Target, an ester cyclase from Cyanophyceae: MMYTQQTDYKTVIRDRFYHQAVDGNHLELIDEIFSPDCKFYASGEQEAVGRDAFKDYLSLFREALNFRHSVDDQIAEGDKVTTRWTVRGKHTKSLLGYEGRGNEVLYSGISIFEFNGSGQVVEVWSAFDQLGLHKQLGAAEPTPF

Starting design, a 63-residue minibinder: HLPLDEMTEEELRREYERRVRELLLAIEFFVGRDFPFSPGLYAAIEAEVREHLYRRVRERRRR

A model of the two together, with the target as the first chain:
Amino acid sequence: MMYTQQTDYKTVIRDRFYHQAVDGNHLELIDEIFSPDCKFYASGEQEAVGRDAFKDYLSLFREALNFRHSVDDQIAEGDKVTTRWTVRGKHTKSLLGYEGRGNEVLYSGISIFEFNGSGQVVEVWSAFDQLGLHKQLGAAEPTPF
Amino acid sequence: HLPLDEMTEEELRREYERRVRELLLAIEFFVGRDFPFSPGLYAAIEAEVREHLYRRVRERRRR
């Protein structure tokens, strides 16, 4: 391989994680890509969830949304890859207490993946449009304040 | 961890409850902090999580 390590990491995230593991519903690949002690953070959280919870979260959402990710941009530096992504799906089963009505859903976000010396992801930080997601799932129109 | 097919009923119950608790936490972290859940919505979410994980953890022995 003549590529830099940063190029390899971007490919792992775009192809193995998003397109194969998540969109292709091969969640067992997460056990190869992510360290068993990988920590998954959301913005504003001081605590993390683990790899099992992350897989269960993806499974729940995929069943209801049958979503696909597009990787809109990637920036790599050192042992980190930042990915700006967009999810497209169809809301066909109950999710977060909202009934599936067959409507299209679209939301986007940013995730930062940190790799360890063995080439596995050891930390992920993510943020995305939570309000937009809830509105698309069927939350009532927000009351102006 | 033992494969789910090899667990006793008590081990399955503990694994199920652990995964329920951890998935609820993941939902709160990723999609609940900036959109506060009412008690009624939280109860619906817990029921969904329990049903989803029941099929994956406890029903495996029947299928």

The site combined a hydrophobic patch, including target Val49, Tyr57, Phe61, Leu96 and Phe128, with acidic residues such as Glu45, Asp52, Asp56 and Glu63. The binder met it with two helices and their connecting loop. All structures and binding outcomes here were computed, not measured.

## Step 1: Val31Phe

Binder Val31, at the end of helix 1, rested against target Phe61, Leu96 and Phe128. By the model's reckoning, Val31Phe bound more weakly than the start, which remained the working design. The ring reached target Tyr98, Leu133 and Leu137 but left Phe128, so wider contact may have meant a poorer fit.

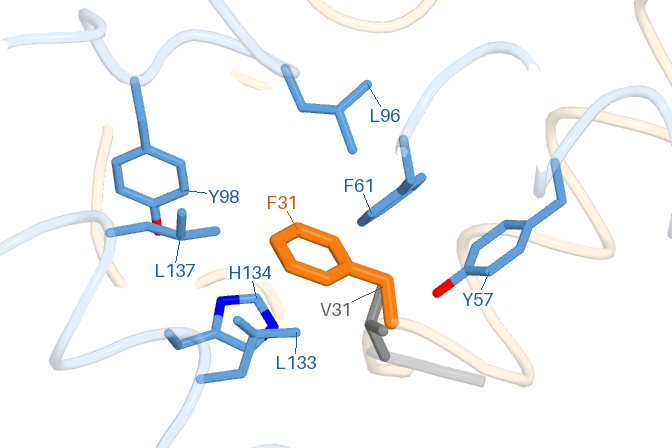
Val31Phe, with the old side chain gray, the new one orange, and target residues including Phe61, Leu96 and Tyr98 blue. The close-ups each come from a single predicted structure, whose polar contacts are dashed; some don't hold up in repeat predictions, and the text doesn't count them.

## Step 2: Leu41Gln

Binder Leu41, in helix 2, lay against target Gly97. Leu41Gln brought a predicted gain in affinity and joined the working design. The glutamine hydrogen-bonded to target Tyr98 and the backbone of Leu96, probably satisfying polar groups in this loop that leucine could not.

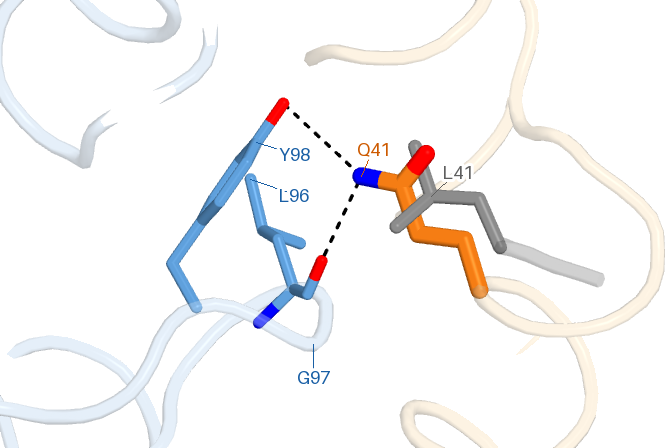
Leu41Gln beside target Leu96, Gly97 and Tyr98.

## Step 3: Phe29Leu/Phe35Val

Binder Phe29 in helix 1 touched target Glu47 and Val49, while the binder loop's Phe35 touched target Leu131, His134 and Ala139. With both mutations in place, the binder was predicted to outbind the working design, and both were kept. Leu29 retained target Glu47, and Val35 retained target Leu131 and His134. Smaller side chains may have settled more easily, though neither mutation was tested alone.

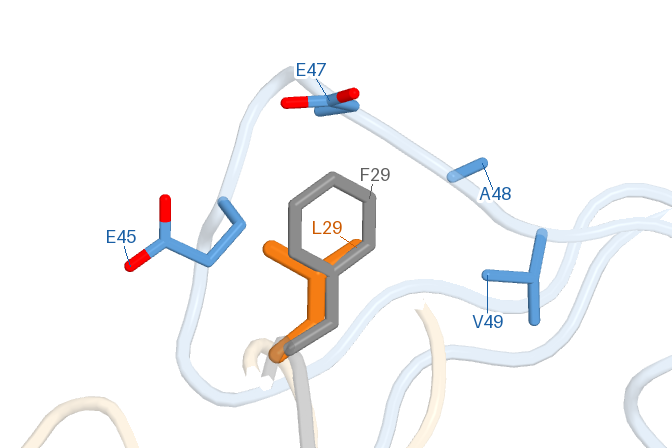
Phe29Leu near target Glu45, Glu47 and Val49.

## Step 4: Val31Ala/Glu48Tyr

Binder Val31 sat in the hydrophobic patch, and Glu48 in helix 2 hydrogen-bonded to target Ser94 and the backbone of Leu95, Leu96 and Gly97. The variant's modelled grip loosened greatly, and it was discarded. Ala31 touched only target Phe61, while Tyr48 left the loop for target Asp56, Ser59 and Leu60. Lost packing, a missing carboxylate or both could have been responsible.

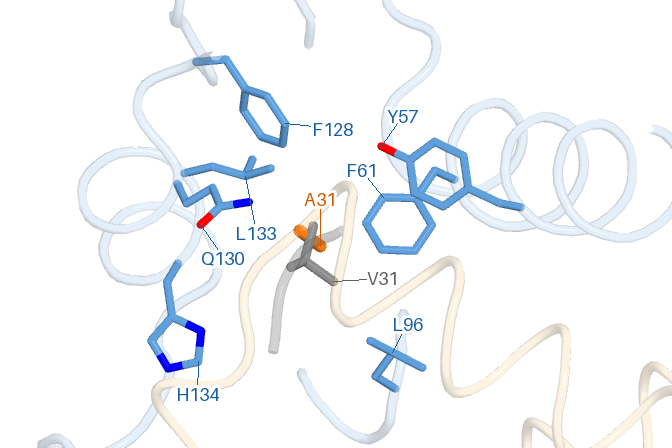
Val31Ala among target Phe61, Leu96 and Phe128.

## Step 5: Val31Phe/Asp34Val

Binder Val31 faced the hydrophobic patch, and loop residue Asp34 made a backbone hydrogen bond to target Gln130. With these mutations, predicted affinity held steady, and the working design stood. Val34 touched target Gln130 without that bond. Phe31 kept target Phe128 this time and added Tyr57, but binder Phe30 lost target Val49 and Tyr57, suggesting a trade between neighbouring rings.

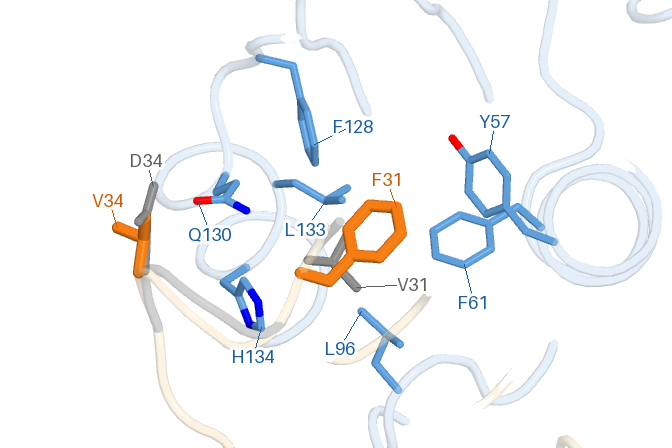
Val31Phe/Asp34Val with target Tyr57, Phe128 and Gln130.

## Step 6: Glu22Asp/Asp34Val

Binder Glu22 in helix 1 grazed target Val49 and Ala53, while Asp34 held target Gln130. The variant was computed to be on par with the working design and was not kept. Asp22 grazed only target Ala53, and Val34 again lacked the backbone bond, so neither original side chain seemed essential.

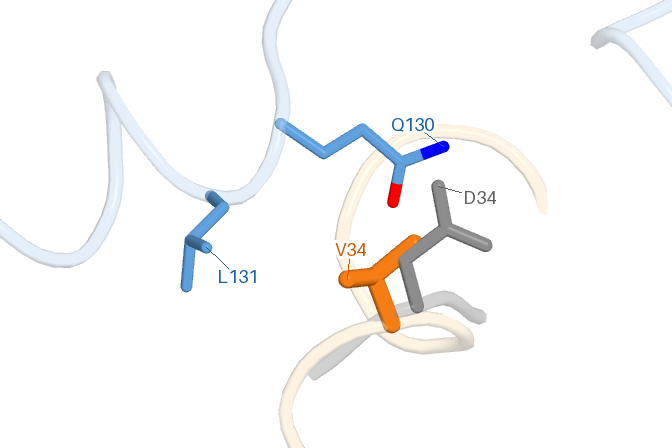
Asp34Val beside target Gln130 and Leu131.

## Step 7: Ala26Phe

Binder Ala26 in helix 1 touched target Val49. The model rated Ala26Phe level with the working design, which stayed. The ring added target Tyr57, but binder Phe30 exchanged target Val49 and Tyr57 for Tyr41, Ser126 and Phe128. The extra bulk apparently just redistributed the packing.

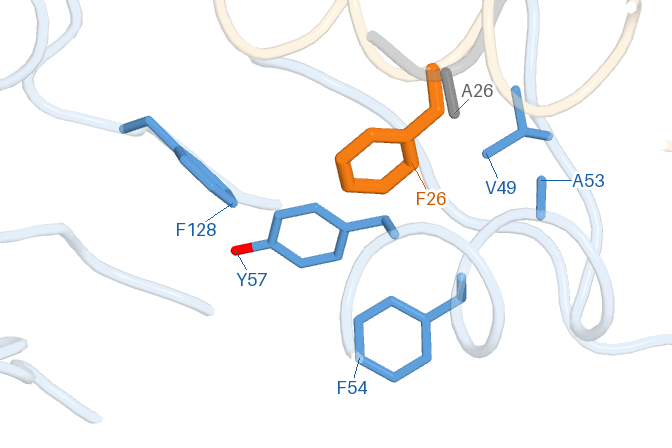
Ala26Phe near target Val49, Tyr57 and Phe128.

## Step 8: Leu23Trp/Ile27Trp

In binder helix 1, Leu23 lay against target Asp56 and Tyr57, and Ile27 skimmed target Tyr57, Leu60 and Leu96. The pair of mutations caused a large predicted loss of affinity and was dropped. The model could not place the variant reliably, so its contacts were unknown. Two tryptophans may have been too bulky for this helix face.

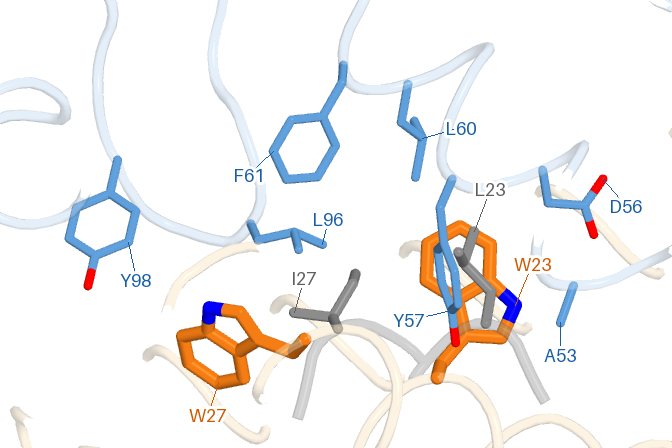
Leu23Trp/Ile27Trp with target Asp56, Tyr57, Leu60 and Leu96.

## Step 9: Val49Leu

The binder's own Val49, in helix 2, made only marginal contact with target Leu60. With Val49Leu in place, the binder was predicted to fall far short of the working design, which was retained. Leucine touched target Leu60 just as lightly, and binder Ile27 even gained packing. The contacts did not explain the loss.

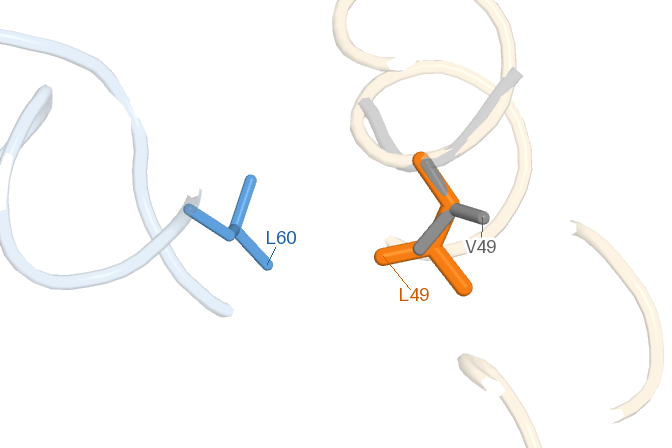
Binder Val49Leu beside target Leu60.

## Step 10: Asp34Val

Binder Asp34, which both touched and hydrogen-bonded to target Gln130, was now mutated alone. The modelled grip neither tightened nor loosened, and aspartate stayed. Valine preserved the packing without the backbone bond, suggesting that this bond contributed little overall.

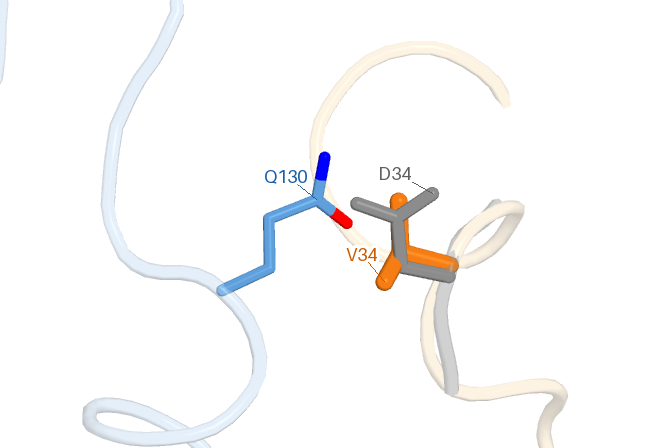
Asp34Val next to target Gln130.

## Step 11: Val31Phe

Binder Val31, still against target Phe61, Leu96 and Phe128, was mutated alone in the updated working design. Predicted affinity was essentially unchanged, and valine stayed. As in step 5, Phe31 gained target Tyr57 while binder Phe30 lost it. The contrast with step 1 suggested that the ring's cost depended on the surrounding binder residues.

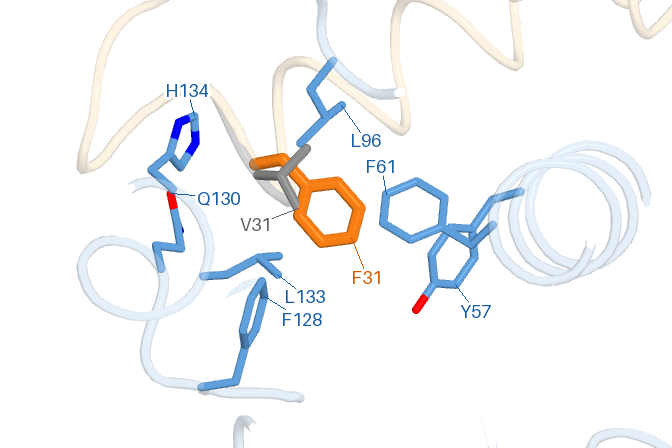
Val31Phe among target Tyr57, Phe61, Leu96 and Phe128.

## Step 12: Gln41Leu/Leu53His

In binder helix 2, Gln41 hydrogen-bonded to target Leu96 and Tyr98, and Leu53 touched target Asp56. The variant was computed to bind far more loosely than the working design and was set aside. Leu41 lost both bonds, and His53 had no lasting target contact. Step 2 pointed to position 41 for part of the loss, but the histidine's share was unknown.

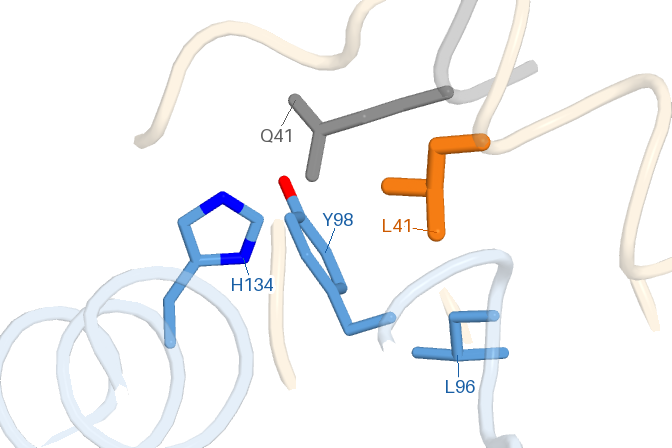
Gln41Leu near target Leu96, Tyr98 and His134.

## Step 13: Leu25Arg

Binder Leu25 in helix 1 leaned on target Val49. By the model's estimate, Leu25Arg bound as well as the working design, and it was not adopted. Arginine formed a salt bridge with target Glu47 and a hydrogen bond to the target Ala48 backbone. These may only have repaid the lost packing and the cost of shedding water.

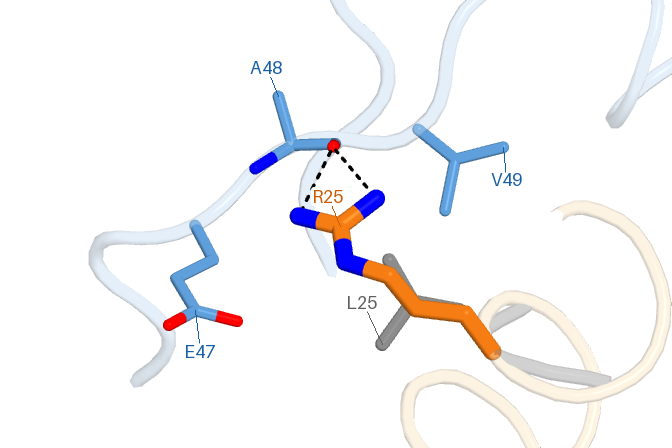
Leu25Arg beside target Glu47, Ala48 and Val49.

## Step 14: Leu25His/Arg56Asn

Binder Leu25 touched target Val49, while Arg56 in helix 2 made a salt bridge with target Asp56 and a hydrogen bond to target Ser59. The prediction was parity, leaving the working design unchanged. His25 merely brushed target Glu47, as Asn56 did target Ser59, so the original contacts appeared dispensable.

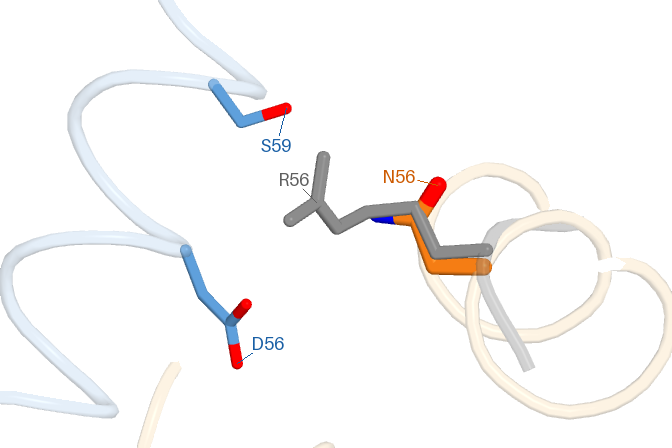
Binder Arg56Asn facing target Asp56 and Ser59.

## Step 15: Glu22Asp

Binder Glu22 lay just within reach of target Val49 and Ala53. With Glu22Asp alone, the binder was expected to match the working design, and glutamate stayed. The shorter acid still grazed target Ala53, consistent with a peripheral position that had little to lose.

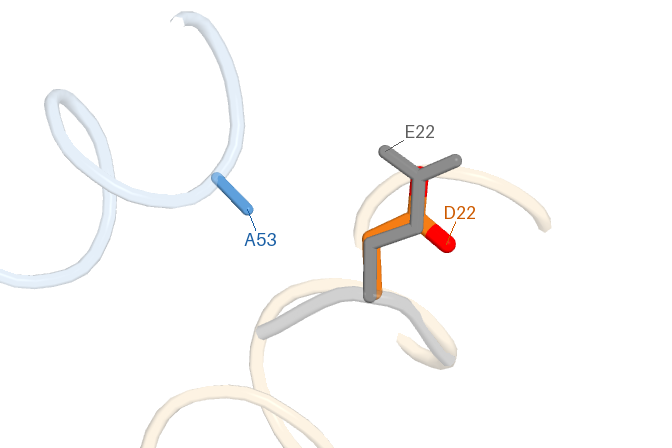
Glu22Asp near target Ala53.

## Step 16: Arg55Asn

Binder Arg55 in helix 2 paired with target Glu63 but also sat near the positive target Lys93. The variant's predicted grip was about the same, and it was not kept. Asparagine made no persistent target contact, so removing an attraction and a repulsion together may have balanced out.

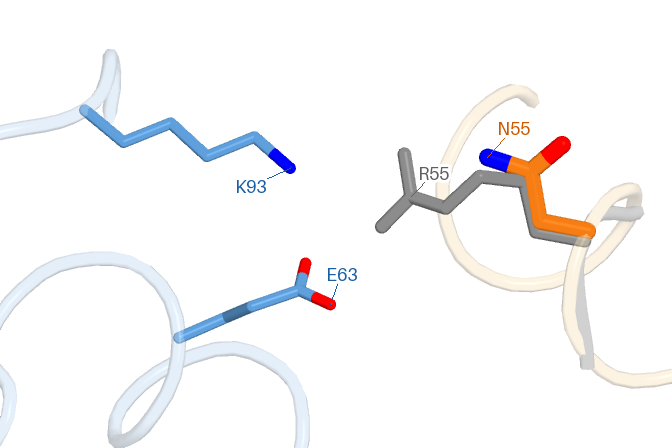
Arg55Asn with target Glu63 and Lys93.

## Step 17: Arg33Ser/Gln41Asp

The binder loop's Arg33 made a salt bridge with target Glu45 and a backbone bond to target Gln130, while Gln41 held target Leu96 and Tyr98. With these mutations, predicted affinity fell sharply, and the working design stood. Neither new residue kept steady contact with the target. Aspartate, shorter than glutamine and lacking its amide donor, probably suited that target loop poorly, but the two effects could not be separated.

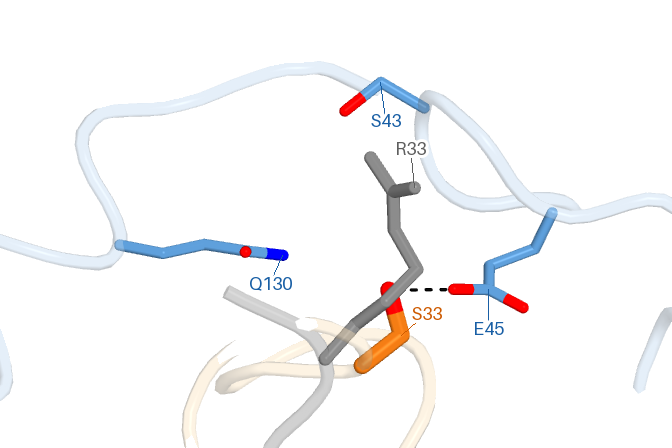
Arg33Ser near target Ser43, Glu45 and Gln130.

## Step 18: Leu29Tyr

Binder Leu29 rested on target Glu47. Leu29Tyr was computed to be level with the working design and was not adopted. Tyrosine added packing with target Glu45 and Val49 and a hydrogen bond to Glu47. That bond may have offset any cost of returning to a ring.

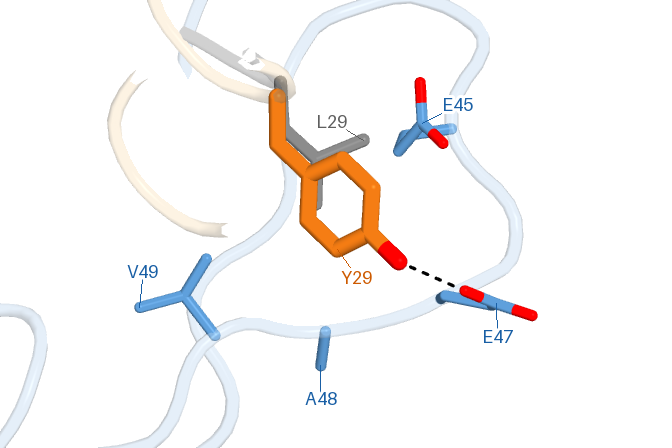
Leu29Tyr beside target Glu45, Glu47 and Val49.

## The final design and its lessons

The best predicted binder carried Leu41Gln from step 2 and Phe29Leu/Phe35Val from step 3: HLPLDEMTEEELRREYERRVRELLLAIELFVGRDVPFSPGQYAAIEAEVREHLYRRVRERRRR

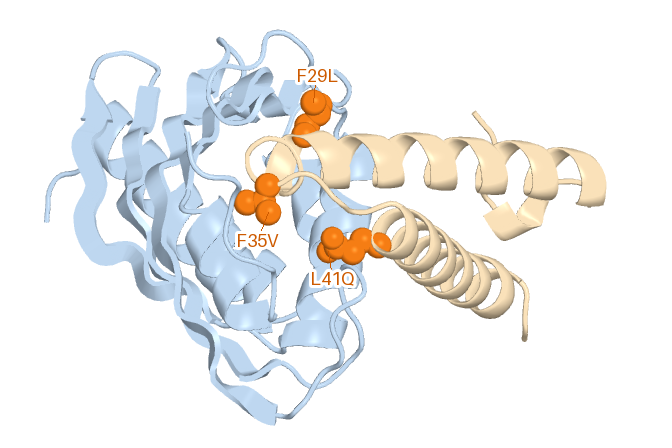
The final complex, with the target pale blue, the binder pale orange, and side chains that differ from the start as orange spheres.

The predictions favored a binder that covered the hydrophobic patch with nonpolar side chains, here Leu23, Phe30 and Val31, and offered hydrogen bonds to the target loop from Ser94 to Tyr98. Binder Gln41 and Glu48 supplied those bonds, and the neutral amide at 41 was the only gain traced to a single mutation. Leucine at binder position 29 with valine at 35 was preferred to two phenylalanines. Binder arginines complemented the target's acids, although those at 55 and 56 were replaceable, as were the residues at 22, 25 and 34.

Adding a ring at binder position 26, 29 or 31 brought no predicted benefit. The predictions strongly disfavored leucine at binder position 49, paired tryptophans at 23 and 27, and the double mutations that removed Gln41 or Glu48. Overall, they favored moderately sized hydrophobic side chains beside well-placed hydrogen bonds.